# A Nanobody Against a Bacteroidota DUF6970 Protein: A Worked Example in Interface Design

A phenylalanine sits among glycines on a loop of the target, and much of the binding site is organized around it. The target is a DUF6970 domain-containing protein from Bacteroidota, and the binder is a nanobody, a single antibody domain that makes contact mainly through three loops, CDR1 to CDR3. Every structure and every outcome below is computed; none has been measured.

Target sequence: MKPWSFITVLSLLVVISCKKEDGLPKDIPDCLRQTIETAKQNEYGIEEVVEYEYQGQIVYAHTPSSKIADAATPIYDVTCNYVCSVGGFGGPMISQCNGENFFDKAIKKRVIWTR

Starting nanobody sequence: QVQLVESGGGLVQAGGSLRLSCAASGITFSINEMGWYRQAPGKERELVAGIYVGSGTTYYADSVKGRFTISRDNAKNTVYLQMNSLKPEDTAVYYCAARLFGPDIREYWGQGTQVTVSS

This is the structural model for those sequences.
């Protein structure tokens, strides 16, 4: 019986994660990539996108420009659906994250993009 | 083009009431929050009240808690500020603000409405 050349199981699904030509990681959601490309065209909006782990999920905080008074930081999931936000017109301690401070509970993973 | 139009300002005696309205039009992103700021002569603009449109969570400056109530009508993209037990210290230009979340963060301001509370 000839050895099964499907020892090709070793042909490994090596997922090589590196940055695309836009300087962003390859392993971010496509919708987030589009959001960042849009943000680059508007100096007066999102300043930074930061990846966090929050409640067992990967989420993305969209840090607002310091030029926006009382700005909120919205938090989005990997499908770019709104999760919650911290801050806003009510000040930096106002929370839509079930009354908890997102930045106290979430684990910062990496900065995806900064202006 | 996004526009915020305030109405309902005016002159009222201390202890009286006014109801401000702010209608938003030309919306191309989802409104995340709307609120009211005020600015008295010689003072910085300060928060009065705000509301998160999705959750309905409200917040108030300490100086107005228990006297002012913010509410919204989602069908009209309109927020209201019910101002009761008005004091001379509430005299200011009141500005509506909206913050929109979408592919970016945008904020818009109305032109303001004068509220004058006489002794």
């Amino acid at each position: 019986m000839k050895p099964w050349s499907f020892i090709t199981v070793l042909s490994l699904l090596v997922v090589i994660s590196c940055k695309k030509e836009d300087g962003l990681p390859k392993d971010i959601p496509d919708c987030l990539r589009q959001t960042i490309e849009t943000a680059k065209q508007n100096e007066y909006g999102i300043e930074e996108v930061v990846e966090y782990e929050y409640q067992g999920q990967i989420v993305y905080a969209h840090t607002p420009s310091s030029k926006i008074a009382d700005a909120a930081t919205p938090i989005y999931d990997v499908t770019c659906n709104y999760v919650c936000s911290v801050g806003g017109f009510g000040g930096p301690m106002i929370s839509q994250c079930n009354g908890e401070n997102f930045f106290d509970k979430a684990i910062k993973k990496r900065v995806i993009w900064t202006r | 083009q996004v526009q915020l139009v305030e109405s309902g300002g005016g002159l009222v005696q201390a202890g009286g009431s006014l109801r401000l309205s702010c209608a938003a039009s030309g919306i191309t992103f989802s409104i995340n929050e709307m609120g009211w700021y005020r600015q008295a002569p010689g003072k910085e603009r300060e928060l009065v009240a705000g509301i998160y449109v999705g959750s309905g969570t409200t917040y108030y400056a300490d100086s107005v808690k228990g006297r002012f109530t913010i509410s919204r009508d989602n069908a009209k993209n309109t927020v209201y500020l019910q101002m009761n037990s008005l004091k001379p210290e509430d005299t200011a230009v009141y500005y509506c603000a909206a913050r929109l979340f979408g592919p970016d963060i945008r904020e818009y301001w109305g032109q303001g409405t004068q509220v004058t509370v006489s002794s």

Residues are numbered sequentially along each chain, not by an antibody scheme. The phenylalanine is the target's Phe89. In the starting model, the binder's Glu33, Tyr37, Leu47, Tyr59, Ala97 and Arg99 all touch it. CDR2 reaches the target's Ile94 and Gln96, while the tip of CDR3 enters a largely nonpolar area that includes the target's Ile46, Pro64, Ile68 and Pro74. Each candidate below is compared with the baseline, the best design so far.

## 1. p.Tyr52Phe/p.Tyr59Asn

Change: p.Tyr52Phe/p.Tyr59Asn, both in CDR2. Effect on the binder's predicted hold on the target: much tighter. Tyr52 hydrogen-bonds to the backbone of the target's Gly87 and packs against Ile94 and Gln96; Phe52 keeps only the Gln96 packing. Asn59 stays against Gly90 and Ile94 but leaves Phe89. These local losses do not explain the gain. New CDR3 contacts, from the binder's Ile105 to His62 and from Arg106 to Asn42 and the backbone of Tyr44, may contribute. Both edits enter the baseline, with their separate effects unknown.

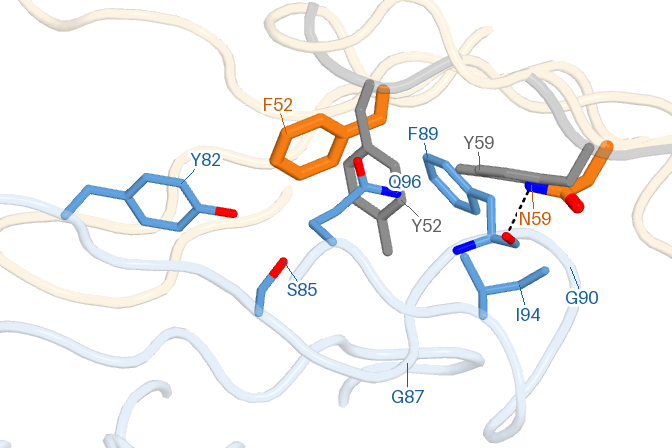
The edit p.Tyr52Phe/p.Tyr59Asn near the target's Gly87, Phe89, Ile94 and Gln96, with old side chains in gray, new ones in orange and target residues in blue. Throughout, dashed lines are the polar contacts of just the one model drawn; the discussion ignores those that don't recur across predictions.

## 2. p.Phe52Ser/p.Asn59Met

When p.Phe52Ser/p.Asn59Met is applied to the same two CDR2 positions, predicted contact with the target should weaken greatly. Phe52 lies against the target's Gln96; Ser52 hydrogen-bonds to it instead. Met59 gains Phe89 but gives up Ile94. Elsewhere, the binder's Glu33 loses its hydrogen bond to the backbone of Phe89, and Phe101 and Ile105 lose contacts with Tyr82 and His62. One inference is that small, polar serine cannot replace the nonpolar surface of phenylalanine, though the pair leaves each edit's share unresolved. The baseline stays.

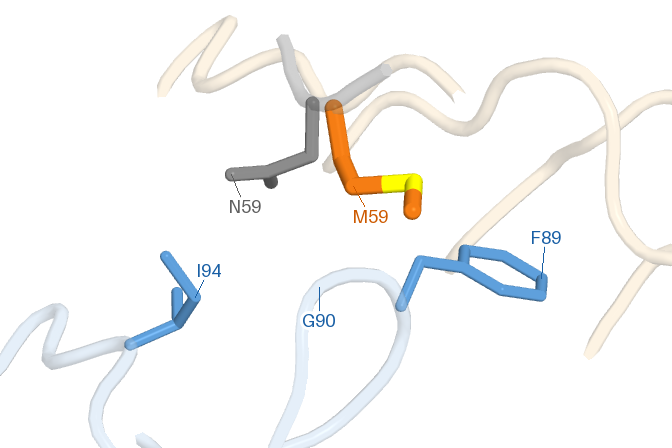
The p.Asn59Met edit beside the target's Phe89, Gly90 and Ile94.

## 3. p.Phe101Ile

With p.Phe101Ile applied in CDR3, binding to the target is presumably much reduced. In the baseline, Phe101 packs against the target's Ala72, Pro74, Tyr82 and Ser85, and its backbone hydrogen-bonds to Tyr76. For Ile101 the model gives no dependable placement, so the new contacts cannot be read. Isoleucine is smaller and lacks an aromatic ring, which may leave this surface less well covered. The baseline keeps Phe101.

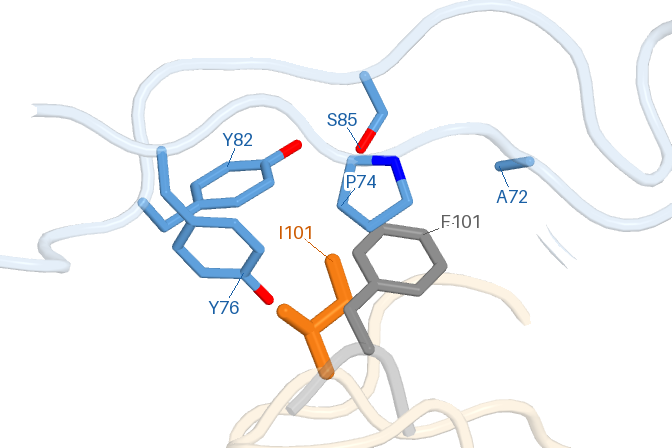
The p.Phe101Ile edit near the target's Ala72, Pro74, Tyr76, Tyr82 and Ser85.

## 4. p.Asn32Leu/p.Arg99Phe

Relative to the baseline, p.Asn32Leu/p.Arg99Phe, one edit in CDR1 and one in CDR3, strengthens the predicted association with the target. Asn32 has no lasting target contact, whereas Leu32 packs against Tyr82. Arg99 touches Ile68 and Phe89 and hydrogen-bonds to the backbones of Ala69 and Asp70; Phe99 drops those bonds, keeps the packing and adds Ala71 and Ala72. The binder's Phe101 exchanges Ala72 for Tyr76, and the backbone of Gly102 now hydrogen-bonds to Tyr76. Added nonpolar contact probably outweighs the lost hydrogen bonds. Both edits join the baseline, neither credited alone.

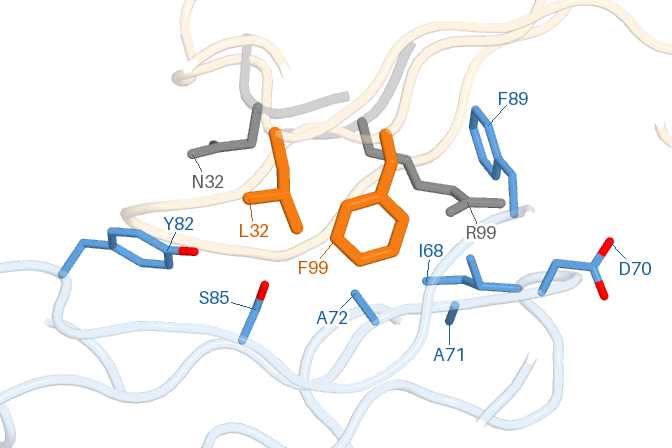
The edit p.Asn32Leu/p.Arg99Phe near the target's Ile68, Ala71, Ala72, Tyr82 and Phe89.

## 5. p.Phe52Trp

In CDR2, p.Phe52Trp may render the binder, relative to the baseline, far less potent at binding the target, according to the model. Phe52 now packs against the target's Ile94 and Gln96. Trp52 keeps both and adds Ala72 and Gly87, yet contacts disappear in CDR3: Ala97 leaves Phe89, Phe99 leaves Ala72, and Gly102 loses its backbone bond to Tyr76. The larger side chain may fit only at the expense of its neighbors. Phe52 remains in the baseline.

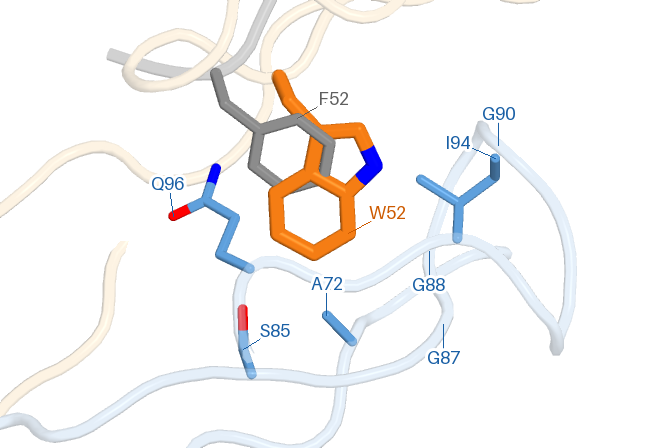
The p.Phe52Trp edit near the target's Ala72, Gly87, Ile94 and Gln96.

## 6. p.Phe52Asn/p.Pro103Ala

Entry for the p.Phe52Asn/p.Pro103Ala variant of this binder, edited in CDR2 and CDR3. Predicted verdict: severely impaired binder. In the baseline, Phe52 packs against the target's Ile94 and Gln96, while Pro103 only grazes Thr35, Thr38 and Ile46. Neither replacement is placed reliably, so there are no new contacts to compare. Polar asparagine is probably a poor match for the surface that phenylalanine covers, but the paired edit prevents a firm assignment. The baseline is unchanged.

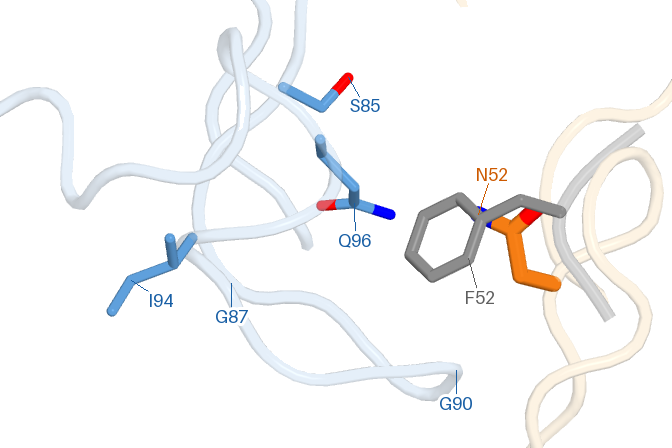
The p.Phe52Asn edit near the target's Gly87, Gly90, Ile94 and Gln96.

## 7. p.Asn59Val/p.Glu107Arg

Change: p.Asn59Val/p.Glu107Arg, in CDR2 and CDR3. Effect on the binder's predicted hold on the target: looser. Asn59 touches the target's Gly90 and Ile94; Val59 exchanges Ile94 for Phe89. Glu107 packs against Ile68, and Arg107 keeps that contact while hydrogen-bonding to the backbones of Lys67 and Ala69. The binder's Phe52 also gains Gly88 and Phe89. Against this, Leu32 loses Tyr82 and Ala97 loses Phe89. Those losses of nonpolar contact may matter more than the new bonds. Neither edit is carried forward.

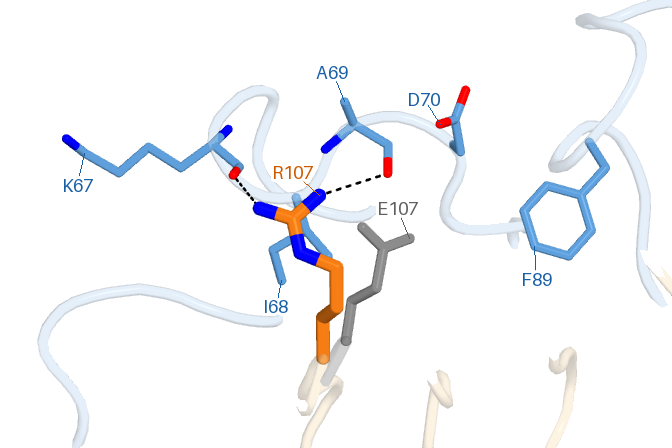
The p.Glu107Arg edit near the target's Lys67, Ile68, Ala69 and Asp70.

## 8. p.Phe52Tyr/p.Ser55Asp

When p.Phe52Tyr/p.Ser55Asp is applied within CDR2, predicted contact with the target should weaken greatly. Tyr52 hydrogen-bonds to Gln96 and to the backbone of Gly87, but gives up the packing on Ile94 that Phe52 provides. Ser55 has a hydrogen bond to the target's Gln96; Asp55 makes no lasting contact. Leu32 also leaves Tyr82, and Ala97 leaves Phe89. A charged aspartate without a target partner is a plausible cost, although the edits are not separated. The baseline stays.

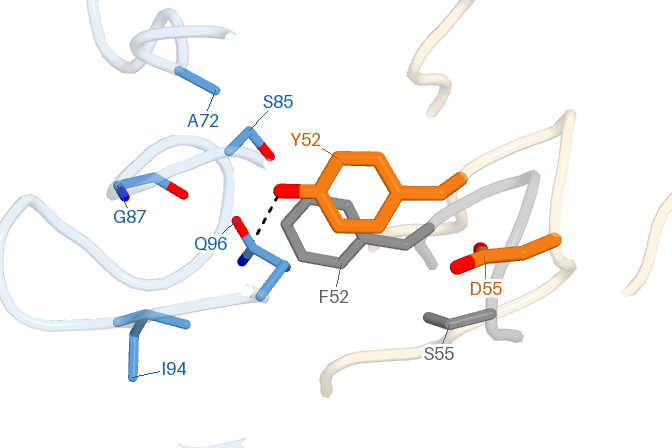
The edit p.Phe52Tyr/p.Ser55Asp near the target's Gly87, Ile94 and Gln96.

## 9. p.Met34Trp/p.Asp104Thr

With p.Met34Trp/p.Asp104Thr applied in CDR1 and CDR3, binding to the target is presumably much reduced. Met34 makes only marginal contact with the target's Phe89. Asp104 does more: it packs against Ala39 and hydrogen-bonds to Asn42 and the backbone of Ile46. Neither new side chain has a trustworthy position in the model. Threonine lacks aspartate's charge and may not replace its polar contacts, but the much larger Trp34 could equally be responsible. The baseline keeps both original residues.

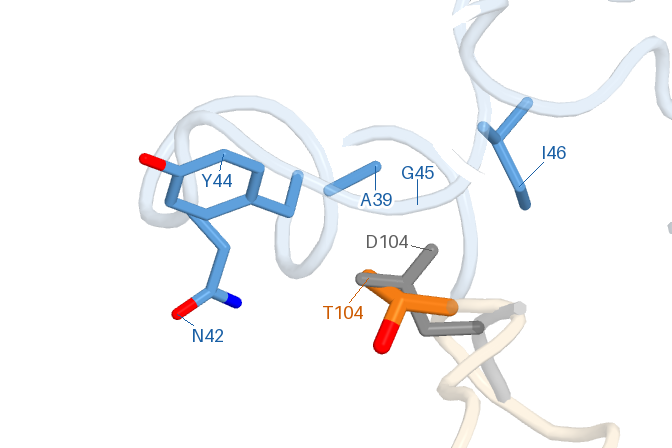
The p.Asp104Thr edit near the target's Ala39, Asn42, Tyr44 and Ile46.

## 10. p.Phe52Leu/p.Ala97Thr

Relative to the baseline, p.Phe52Leu/p.Ala97Thr, in CDR2 and CDR3, greatly weakens the predicted association with the target. Leu52 keeps Gln96 but loses Ile94. Ala97 packs against Phe89, a contact that is only marginal for Thr97. The binder's Glu33 gains a hydrogen bond to the backbone of Ala72, yet Leu32 loses Tyr82 and Gly102 loses its backbone bond to Tyr76. Leucine is nonpolar but not aromatic, which may make it a weaker partner here; the threonine may also contribute. The baseline stands.

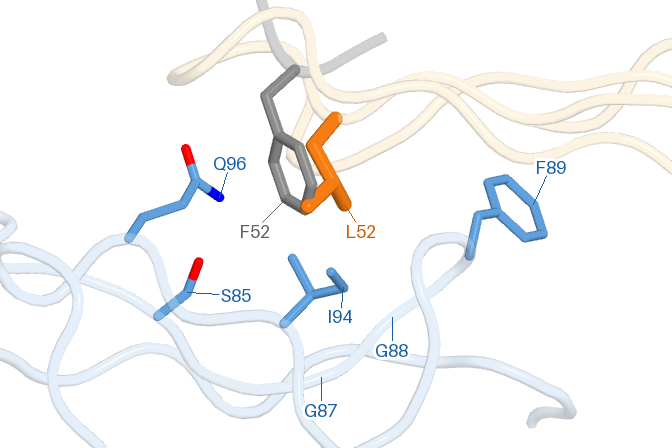
The p.Phe52Leu edit near the target's Gly87, Phe89, Ile94 and Gln96.

## 11. p.Ile105Trp

In CDR3, p.Ile105Trp may render the binder, relative to the baseline, far less potent at binding the target, according to the model. Ile105 is surrounded by the target's Gly45, Ile46, His62, Pro64, Ile68 and Pro74. The model cannot place Trp105 with confidence, so its contacts remain unknown. Tryptophan is much bulkier than isoleucine, and this enclosed site probably lacks room for it. Ile105 remains.

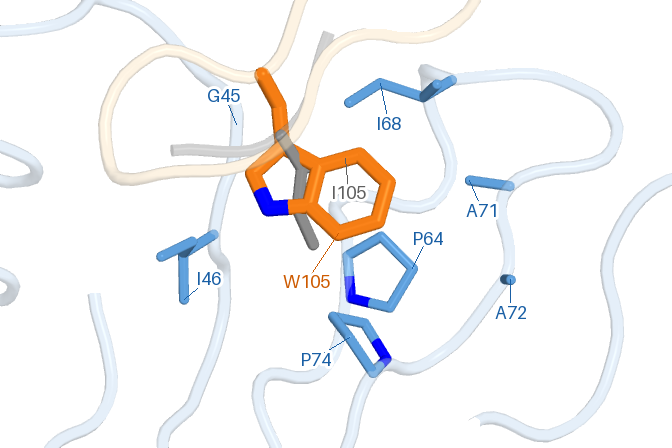
The p.Ile105Trp edit near the target's Ile46, Pro64, Ile68 and Pro74.

## 12. p.Phe52Pro/p.Glu107Lys

Entry for the p.Phe52Pro/p.Glu107Lys variant of this binder, edited in CDR2 and CDR3. Predicted verdict: severely impaired binder. Pro52 holds no lasting contact, so the packing of Phe52 on Ile94 and Gln96 is gone. Lys107 keeps Ile68 and adds Phe89, a hydrogen bond to the backbone of Ala69 and a salt bridge with Asp70. Meanwhile, Ser55 loses its bond to Gln96 and Ala97 its packing on Phe89. The new charge pairing apparently does not compensate for the lost contacts. The baseline is unchanged.

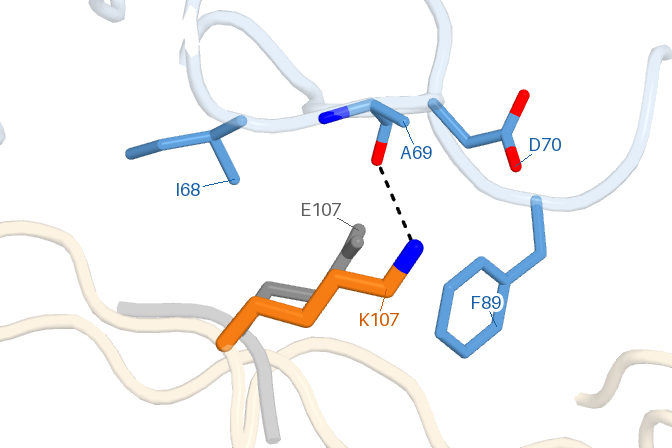
The p.Glu107Lys edit near the target's Ile68, Ala69, Asp70 and Phe89.

## 13. p.Phe52Tyr/p.Ile105Phe

Change: p.Phe52Tyr/p.Ile105Phe, in CDR2 and CDR3. Effect on the binder's predicted hold on the target: much looser. In the baseline, Phe52 packs against Ile94 and Gln96, and Ile105 fills the site lined by the target's Ile46, His62, Pro64, Ile68 and Pro74. Neither new residue receives a reliable position. Phenylalanine is larger than isoleucine and may crowd that site, but Tyr52 could share the responsibility. Neither edit is kept.

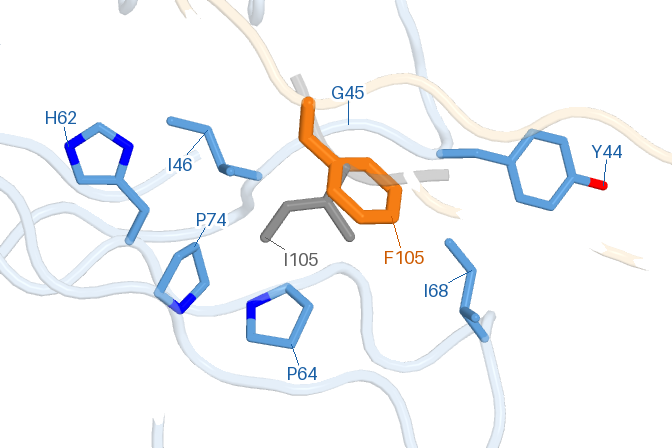
The p.Ile105Phe edit near the target's Ile46, His62, Pro64, Ile68 and Pro74.

## 14. p.Phe101Ile

When p.Phe101Ile is applied in CDR3, now beside Leu32 and Phe99, predicted contact with the target should strengthen. Phe101 packs against the target's Pro74, Tyr76 and Tyr82; Ile101 keeps Pro74 and Tyr82 but releases Tyr76. The contact list therefore does not explain the improvement. The same edit fares far worse in candidate 3, before Leu32 and Phe99 are present, so its effect depends on context. A smaller side chain may suit the altered surroundings better. Ile101 enters the baseline.

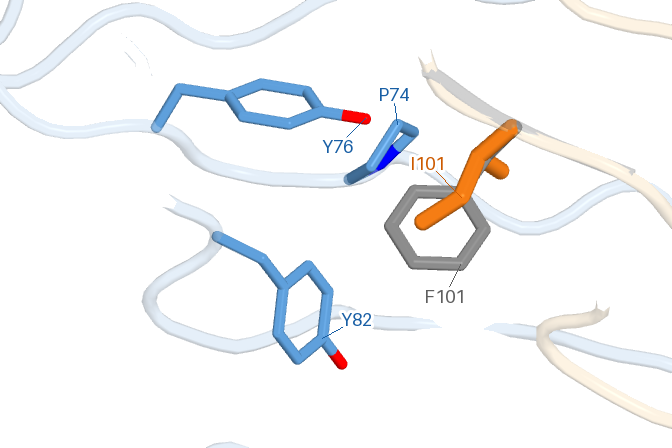
The p.Phe101Ile edit near the target's Pro74, Tyr76 and Tyr82.

## 15. p.Phe99Tyr/p.Ile101Leu

With p.Phe99Tyr/p.Ile101Leu applied in CDR3, binding to the target is presumably reduced. Tyr99 keeps all the packing of Phe99, on Ile68, Ala71, Ala72 and Phe89, and adds a hydrogen bond to the backbone of Ala72. Leu101 keeps Pro74 and Tyr82. The losses lie nearby: Gly102's backbone bond to Tyr76, Asp104's packing on Ala39 and Arg106's on Asn42. These may offset the added bond, but the contacts give no decisive reason. The baseline retains Phe99 and Ile101.

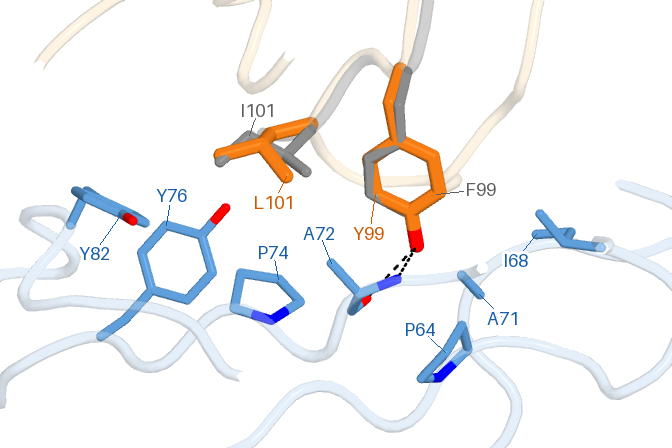
The edit p.Phe99Tyr/p.Ile101Leu near the target's Ile68, Ala71, Ala72, Pro74 and Tyr82.

## 16. p.Leu32Pro

Relative to the baseline, p.Leu32Pro in CDR1 greatly weakens the predicted association with the target. Leu32 packs against Tyr82, while Pro32 makes no lasting contact. The binder's Glu33 gains a hydrogen bond to the backbone of Ala72, but Ala97 leaves Phe89, Phe99 leaves Ala72 and Ile105 leaves Ile68. Proline's smaller, more rigid side chain probably cannot replace leucine's nonpolar reach. Leu32 stays.

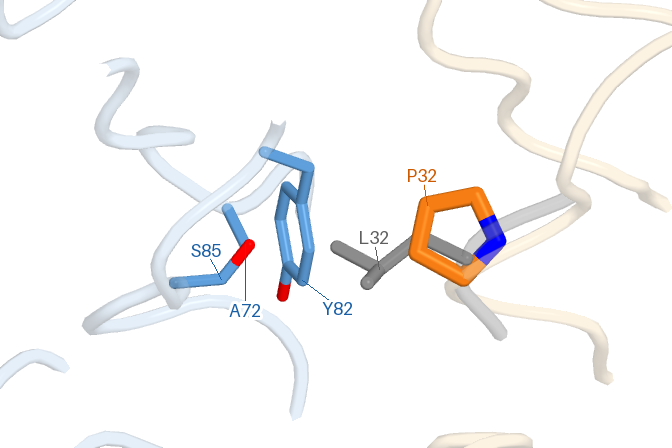
The p.Leu32Pro edit near the target's Ala72, Tyr82 and Ser85.

## The Best Design

The best predicted design is candidate 14, which combines Leu32, Phe52, Asn59, Phe99 and Ile101. It ranks far ahead of the starting nanobody.

Final nanobody sequence: QVQLVESGGGLVQAGGSLRLSCAASGITFSILEMGWYRQAPGKERELVAGIFVGSGTTNYADSVKGRFTISRDNAKNTVYLQMNSLKPEDTAVYYCAAFLIGPDIREYWGQGTQVTVSS

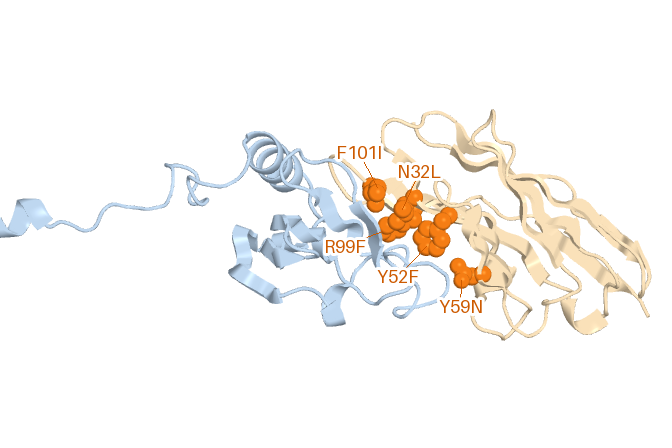
The whole final complex, with the target in pale blue, the binder in pale orange and the side chains that differ from the start as orange spheres.

## What This Target Wants from a Binder

The predictions favor a largely nonpolar binder surface around the target's Phe89, supported by a few well-placed polar contacts.

At position 52, they favor phenylalanine against Ile94 and Gln96. Tryptophan alone is predicted to be much worse; serine, asparagine, leucine, proline and a return to tyrosine also fare badly, but always alongside another edit. Position 32 favors leucine against Tyr82, and proline there is best avoided. Position 105 favors isoleucine in its enclosed nonpolar site: tryptophan is clearly disfavored, phenylalanine less certainly so.

Phenylalanine at 99 and isoleucine at 101 belong to the best design, but position 101 depends on its surroundings, and the tyrosine and leucine alternatives were tested only together. Keeping Asp104, Ser55, Ala97 and Glu107 is the cautious choice, since candidates altering them are predicted to be worse, though none isolates the cause. Asn59 is likewise retained without separate proof. The broader lesson is that a new hydrogen bond or salt bridge is not enough if packing elsewhere is lost.